# Side-chain swaps in a nanobody directed at a *Desemzia* thioesterase

A tyrosine near the amino terminus stands out among the lysines, glutamines and aliphatic residues that line a stretch of β-strands in the target, a predicted thioesterase from *Desemzia*. The binder is a nanobody (VHH) set against these strands. All structures and binding changes described here are computational predictions, not measurements.

Target sequence: MKDYASKLFVVEEKHTAAAMGSGDLAVLATPALVAMVENTAKESIQNLVNPGQTTVGIEIQMNHSAATALGKKVLCKVKLVQQEKRVLVFQFKAMVEDQLIASGIHKRAIVETEKFMSE

Starting nanobody: QVQLQESGGGLVQAGGSLRLSCAASGSIDSDTGMGWYRQAPGKQRELVAVISGGNTDYADSVKGRFTISRDNAKNTVYLQMDSLRPEDTAVYYCNADGFDPDWTDYWGQGTQVTVSS

The predicted pose of the binder on its target:
């Protein structure tokens, strides 16, 4: 991947704040959107990690600026902007149709899978 | 179409300060990612600081010394650089992330920062 990757998600009932318990309304929950962004970032660099390695999310800073109804499609776009040692830094944005619904910064760390799980 | 113009570079003694500005012309959403990158001779361009959705992050080499900020009313992003070191010498570039389906990166022409010992 050079600079950008994107992935499209459909908002299902399981992604709503009501279903997740993070709010009362059947709109896209912030934690579900966080998961969509994390998945997009993780997959965007999967072919860059060595066998026996993966990445784990260590930080996300998200401004979730618009509500999204059940059934809408969310386009998550990530840009890898820096790698410092084993830390990968992403900018991200999420859009529904032509509206920006979220943006921010996400960090992931490259880890050795077996060592990480044995701790 | 977005055009970016950097200013504020120059020659400064180690330990000194500079403030870089990047003025954007054209339509930029306040939540669009913007950042500062730098490139020293013979090196690859590297991220210095990024601001997106009001959130900020910094390269380890500049944390605690540099501060990125944004004035949405002026479509301008700033980089306050304090406690400058000779290794901060580079051309500093402003970057703005494209909002539209092309996802085009916009880059300024760069401003030279030279830190003498």
């Amino acid at each position: 991947m050079k600079d950008y990757a994107s992935k499209l998600f459909v908002v299902e009932e399981k992604h709503t704040a009501a279903a997740m318990g993070s709010g009362d309304l059947a709109v896209l929950a912030t934690p579900a959107l966080v998961a969509m962004v994390e998945n997009t970032a993780k997959e965007s660099i999967q072919n860059l990690v060595n066998p026996g390695q993966t990445t784990v999310g260590i930080e996300i800073q998200m401004n979730h600026s618009a509500a999204t109804a059940l059934g809408k499609k969310v386009l998550c776009k990530v840009k890898l902007v820096q790698q410092e040692k084993r830390v990968l830094v992403f900018q991200f944005k999420a859009m529904v149709e032509d509206q920006l619904i979220a943006s921010g910064i996400h960090k992931r760390a490259i880890v050795e899978t077996e060592k990480f799980m044995s701790e | 179409q977005v055009q970016l113009q950097e200013s504020g570079g120059g020659l400064v003694q180690a330990g000194g300060s500079l403030r870089l500005s990047c003025a954007a012309s054209g339509s930029i959403d306040s939540d669009t990612g913007m950042g500062w990158y730098r490139q020293a001779p013979g090196k690859q361009r590297e991220l210095v600081a990024v601001i997106s959705g009001g959130n900020t992050d910094y390269a380890d080499s500049v944390k605690g010394r540099f501060t990125i900020s944004r004035d949405n009313a002026k479509n301008t992003v700033y980089l306050q650089m304090d406690s400058l070191r000779p290794e901060d010498t580079a051309v500093y570039y402003c970057n703005a992330d494209g909002f539209d389906p092309d996802w085009t990166d916009y880059w300024g022409q760069g401003t030279q920062v030279t830190v003498s010992s």

Numbering is sequential along each chain and follows no antibody scheme. Every swap is in the binder, and each trial is compared with the parent sequence, the best design up to that point.

In the starting model, CDR1 lies by target L100 and S103, while CDR2 meets Q61, Q91, G104, I105 and K107. CDR3 reaches the target's tyrosine, Y4, and its lysines K77, K79 and K93.

## Trial 1. D105A

With D105A in CDR3, the nanobody is predicted to bind worse. The aspartate forms a salt bridge with target K79, which a methyl group cannot replace. The variant has no reliable modelled pose, suggesting that this charge pair helps to locate the loop. D105 stays.

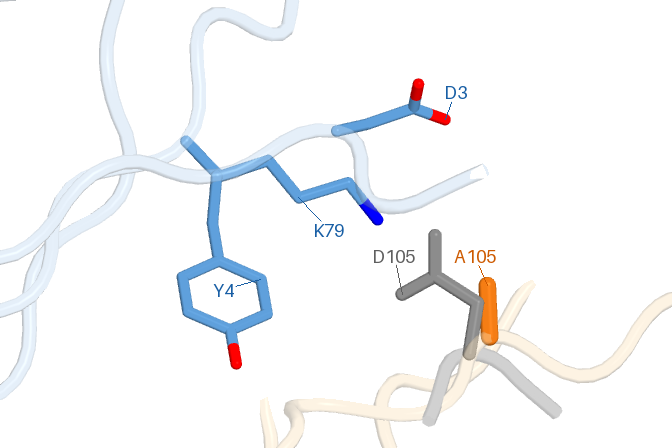
D105A near target D3, Y4 and K79, with the old side chain in gray, the new one in orange and target residues in blue. Throughout, dashed lines are the polar contacts of just the one model drawn; the text goes by what most predictions agree on, which may be fewer bonds.

## Trial 2. G53P

G53P in CDR2 is expected to reduce affinity. The glycine only grazes target N63 and S103, yet with proline the model finds no convincing placement for the binder. Proline restricts the backbone and lacks an amide hydrogen, either of which may disturb this turn. The swap is dropped.

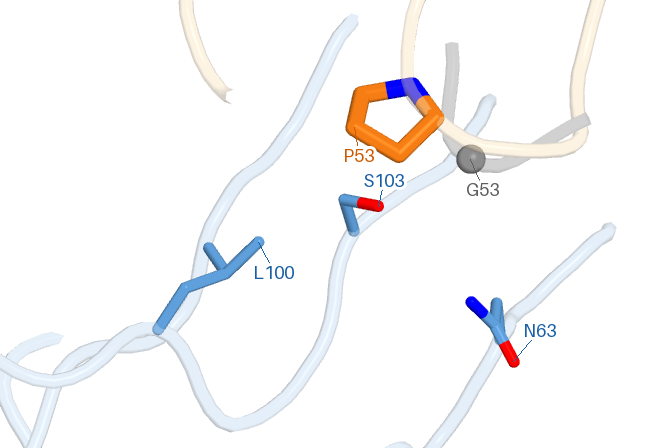
G53P, shown with target N63, L100 and S103.

## Trial 3. D105W

The D105W variant is predicted to bind worse. The CDR3 salt bridge to target K79 is removed, and no dependable pose emerges. Since a small and a large uncharged side chain fare alike, the missing carboxylate is a likelier cause than size. The parent sequence is unchanged.

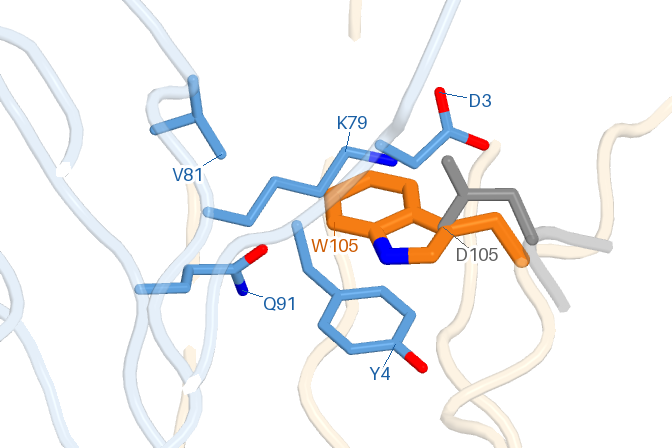
D105W beside target D3, Y4, K79, V81 and Q91.

## Trial 4. D31L + G53Q

Together, D31L in CDR1 and G53Q in CDR2 are expected to reduce affinity. In the parent sequence, D31 rests against target L100 and hydrogen-bonds through its backbone to S103, while G53 skims N63 and S103. Leucine might seem a natural partner for L100, but the variant's pose is too uncertain to interpret. Neither swap can be blamed alone, and neither is kept.

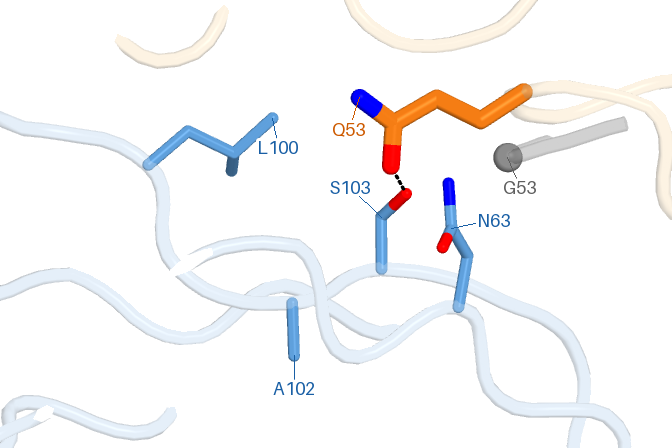
G53Q with target N63, L100, A102 and S103.

## Trial 5. D29P + T104V

D29P in CDR1 and T104V in CDR3 leave predicted binding about the same. D29 only brushes target L100, and proline makes no lasting contact. Neither threonine nor valine at 104 engages the target consistently. Both positions appear peripheral in this pose, and the parent sequence stands.

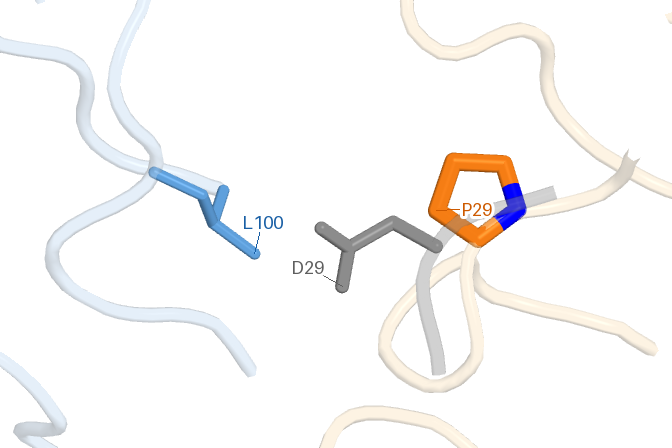
D29P and the nearby target residue L100.

## Trial 6. I51Y

I51Y in CDR2 is predicted to bind about as well as the parent sequence. Both side chains make only marginal contact with target Q91, so the ring adds little. Elsewhere, binder N95 loses its hydrogen bond to target K79, and binder F99 leaves L100, at no evident net cost. The swap is not retained.

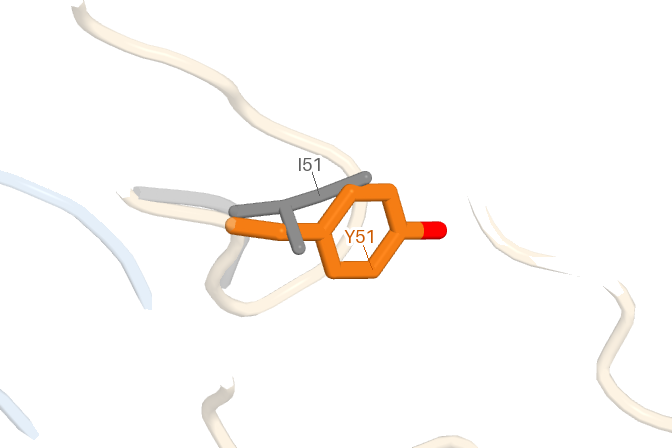
I51Y, with no target residue close enough to be drawn.

## Trial 7. I51R

No appreciable change in affinity is expected from I51R. Arginine, like isoleucine and tyrosine, scarcely reaches target Q91. Such indifference to chemistry suggests that this side chain lies largely outside the interface, and I51 remains.

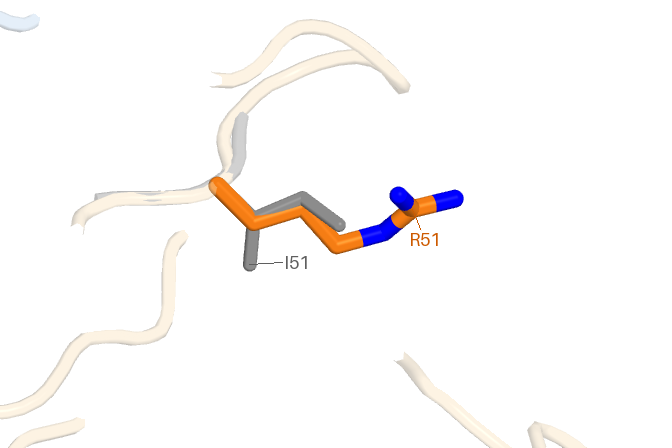
I51R, which has no target residue near enough to show.

## Trial 8. D57N

With D57N in CDR2, predicted binding is essentially unchanged. The aspartate lies against target I105 and forms a salt bridge with K107, but also sits near the like-charged E59. Asparagine hydrogen-bonds to Q82 and K107 and contacts V89 and I105. Binder K63 also moves away from target K107, and binder F99 from M95. Relief of repulsion and the new contacts may roughly offset the lost salt bridge. D57 is kept.

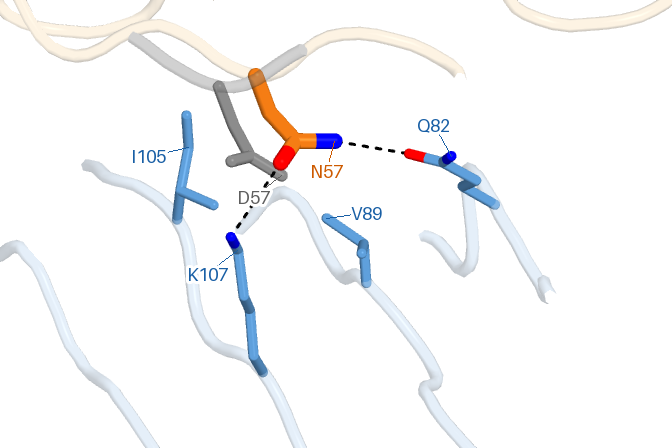
D57N among target Q82, V89, I105 and K107.

## Trial 9. S52L

S52L in CDR2 is predicted to bind much as the parent sequence does. Serine touches target G104 and hydrogen-bonds to its backbone; leucine gives up that bond but lies against Q91, S103 and G104. The backbones of binder D31 and G53 gain hydrogen bonds to target K93 and N63, respectively. In CDR3, however, G98 loses its bond to K93, and F99 parts from target M95 and L100. Gains and losses seem to cancel, and the swap is set aside.

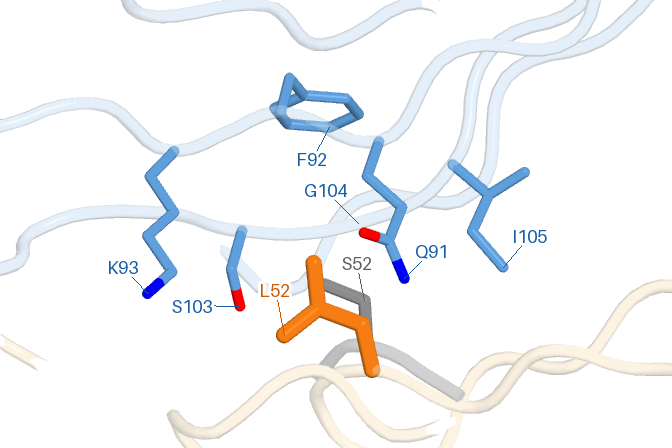
S52L against target Q91, F92, K93, S103, G104 and I105.

## Trial 10. S52V

S52V is expected to enhance affinity. Valine also gives up the serine's hydrogen bond, but nestles against target Q91, S103, G104 and I105, the last of which leucine does not contact. The binder's G53 backbone bonds to target N63, although binder N95 loses K79 and binder F99 loses M95. A compact, β-branched side chain plausibly fits the flat surface over G104 better than a longer one. S52V enters the parent sequence.

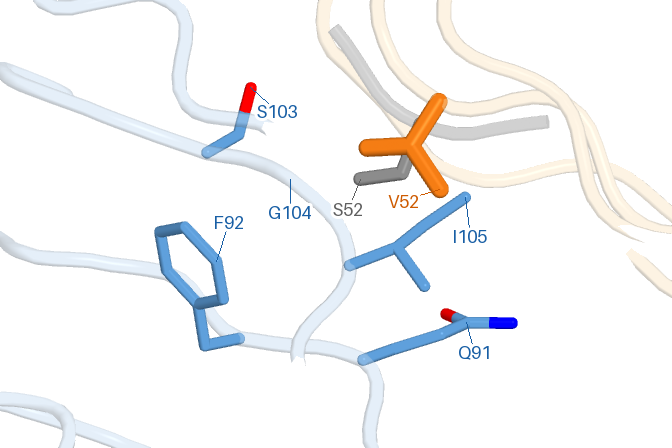
S52V against target Q91, F92, S103, G104 and I105.

## Trial 11. W103Q

W103Q in CDR3 leaves expected affinity about where it was. In the new parent sequence, the tryptophan spreads across target Y4, K77, V78, K79, Q91, F92 and K93, whereas glutamine holds no stable contact. The pose shifts, bringing binder F99 against target K77, binder D97 against K79 and binder N55 against I105, while other contacts with S103 and K77 lapse. This rearrangement may compensate for the missing ring. The swap is not adopted.

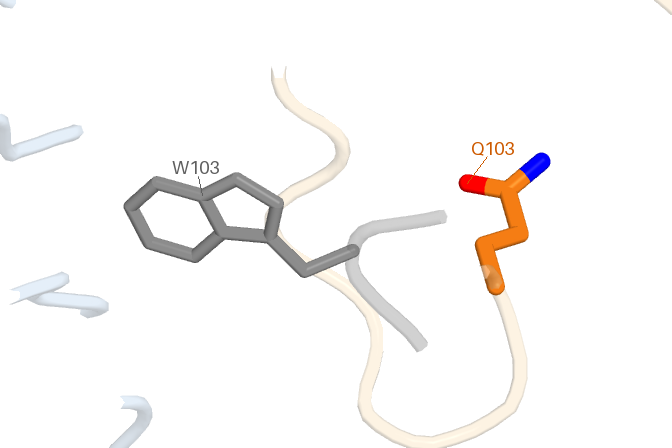
W103Q, with the old binder laid onto the new pose and no target residue close enough to be drawn.

## Trial 12. G53Q + W103R

The combination G53Q + W103R is predicted to bind about equally well. Glutamine trades the glycine's backbone hydrogen bond to target N63 for a bond to S103, and arginine keeps none of the tryptophan's contacts. Binder D31 gains a salt bridge to target K93, while backbone bonds from binder D60 to E84 and binder P101 to K77 disappear. Glutamine at 53 can thus be accommodated in this background, unlike the pairing in trial 4. Neither swap is carried forward.

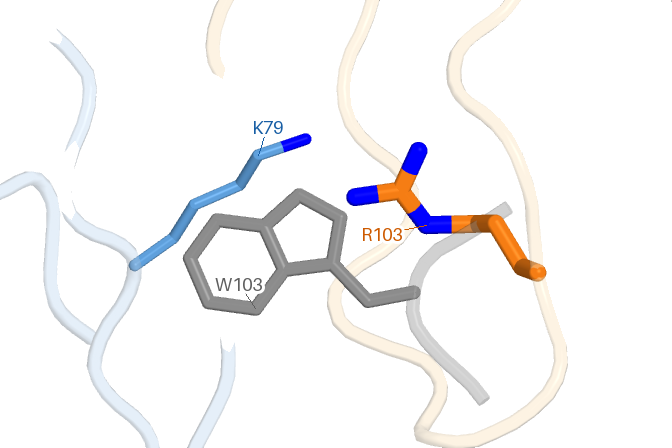
W103R and target K79, with the old binder laid onto the new pose.

## Trial 13. G53N + D97N

With G53N in CDR2 and D97N in CDR3, the nanobody is predicted to bind far better. In place of the glycine's backbone bond to target N63, N53 leans against that residue and hydrogen-bonds to S103. Position 97 exchanges its salt bridge to target K79 for a hydrogen bond to Q91. Binder D102 also gains contact and a hydrogen bond with target Y4, binder N55 meets I105, and binder V52 leaves S103.

Short amides can both donate and accept hydrogen bonds, which may suit these neutral polar partners. The separate contributions of the swaps are unknown, and both join the parent sequence.

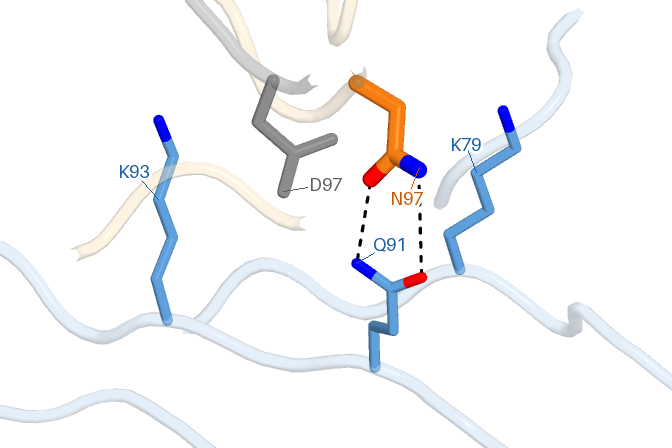
D97N with target K79, Q91 and K93.

## Trial 14. D57Y

D57Y is expected to reduce affinity. Tyrosine covers target Q82, V89, I105 and K107 and hydrogen-bonds to E84, but the salt bridge to K107 is gone, and binder D102 loses its hold on target Y4. Asparagine was tolerated here in an earlier background, so lost charge alone is an incomplete explanation. The bulky ring may unsettle contacts further along the interface. D57 stays.

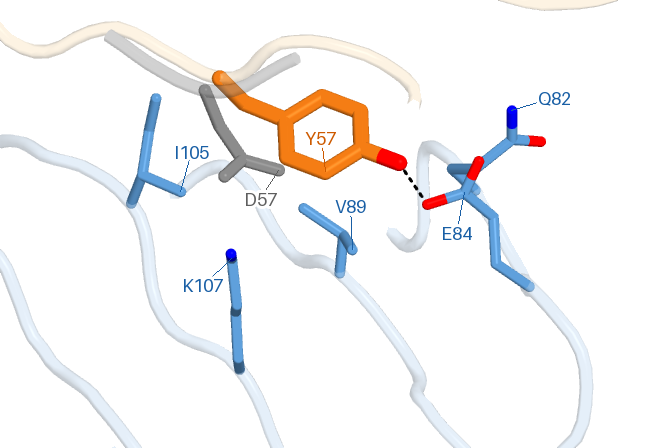
D57Y among target Q82, E84, V89, I105 and K107.

## Trial 15. T32D + G98R

T32D in CDR1 and G98R in CDR3 together are expected to enhance affinity greatly. T32 has no persistent contact, whereas D32 forms a salt bridge with target K93, as its neighbor D31 now does. Arginine at 98 loses the glycine's backbone bond to K93 and only brushes target Y4.

The pose shifts: the binder's N97 backbone bonds to target Q91, and binder F99 settles against Y4. Binder V50 and V52 leave Q91, and binder N53 leaves N63. Acidic CDR1 residues around K93 offer a plausible explanation, but neither swap is tested alone. Both are carried forward.

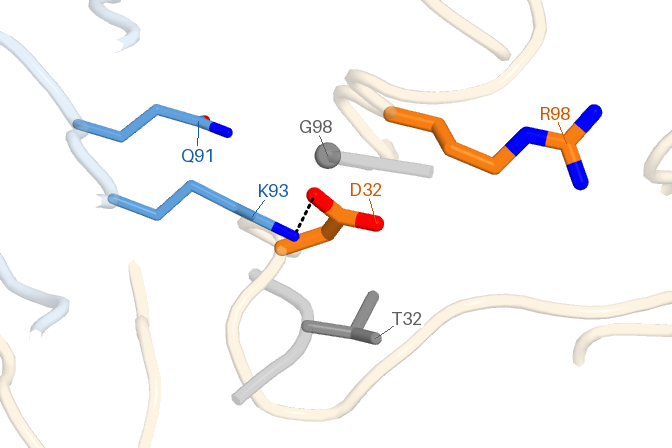
T32D and G98R, shown with target Q91 and K93.

## Trial 16. R98V

The R98V variant is predicted to bind far worse. The arginine hardly meets target Y4 and valine has no steady contact, so direct interactions do not explain the size of the effect. Elsewhere, binder N97 loses its backbone bond to target Q91, binder F99 leaves Y4, and framework L47 leaves V81. Binder W103 moves against target K79, Q91 and K93. Position 98 may therefore influence the shape of CDR3, with β-branched valine favoring a less suitable arrangement. R98 is retained.

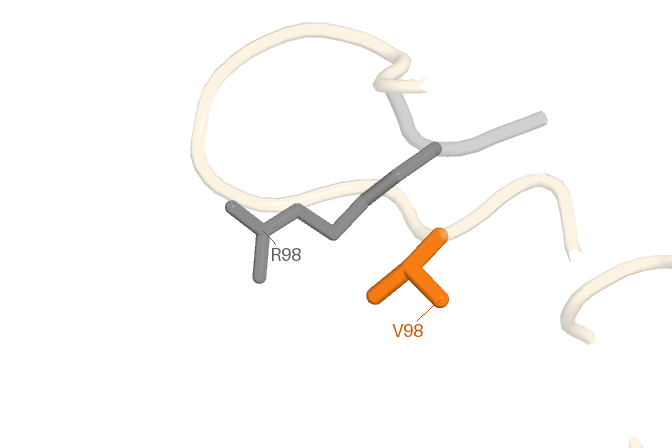
R98V, with no target residue near enough to be drawn.

## The resulting design

The best design is that of trial 15, carrying T32D + S52V + G53N + D97N + G98R. It is predicted to bind far better than the starting nanobody, and its interface is modelled with confidence.

Final sequence: QVQLQESGGGLVQAGGSLRLSCAASGSIDSDDGMGWYRQAPGKQRELVAVIVNGNTDYADSVKGRFTISRDNAKNTVYLQMDSLRPEDTAVYYCNANRFDPDWTDYWGQGTQVTVSS

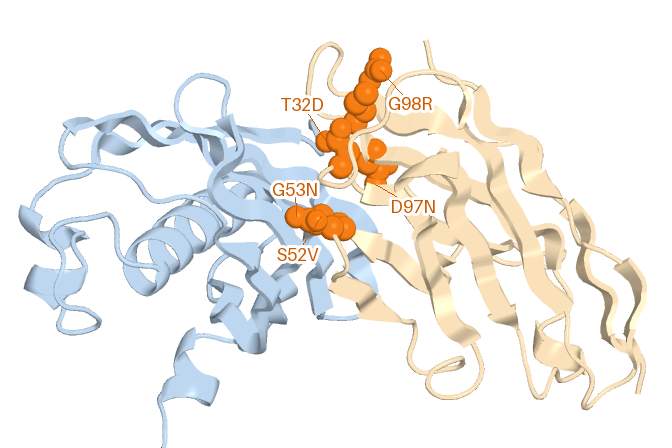
The whole final complex, with the target in pale blue, the binder in pale orange and side chains that differ from the start as orange spheres.

## What the predictions favor at this site

The models favor acidic side chains facing the target's lysines: binder D31 and D32 at K93, D100 at K77, D105 at K79, and D57 at K107. The evidence is most direct for D105, although asparagine can stand in at 57.

Neutral polar patches appear to suit short amides, with binder N53 bonding to target S103, N55 to N63, and N97 to Q91. The swaps at 53 and 97 are supported only as a pair. Over target G104 and I105, the predictions prefer valine at binder position 52 to serine or leucine.

In the final model, binder F99 and W103 supply aromatic contact around target Y4 and K77, though W103 was replaceable in an earlier pose. Framework L47 and V50 cover target V81. Arginine at binder position 98 is strongly favored over valine despite its minimal contact.

The predictions argue against removing the acid at binder position 105, and against proline at 53, tyrosine at 57 and valine at 98. The swaps tried at 29, 51 and 104 offer no expected gain in affinity.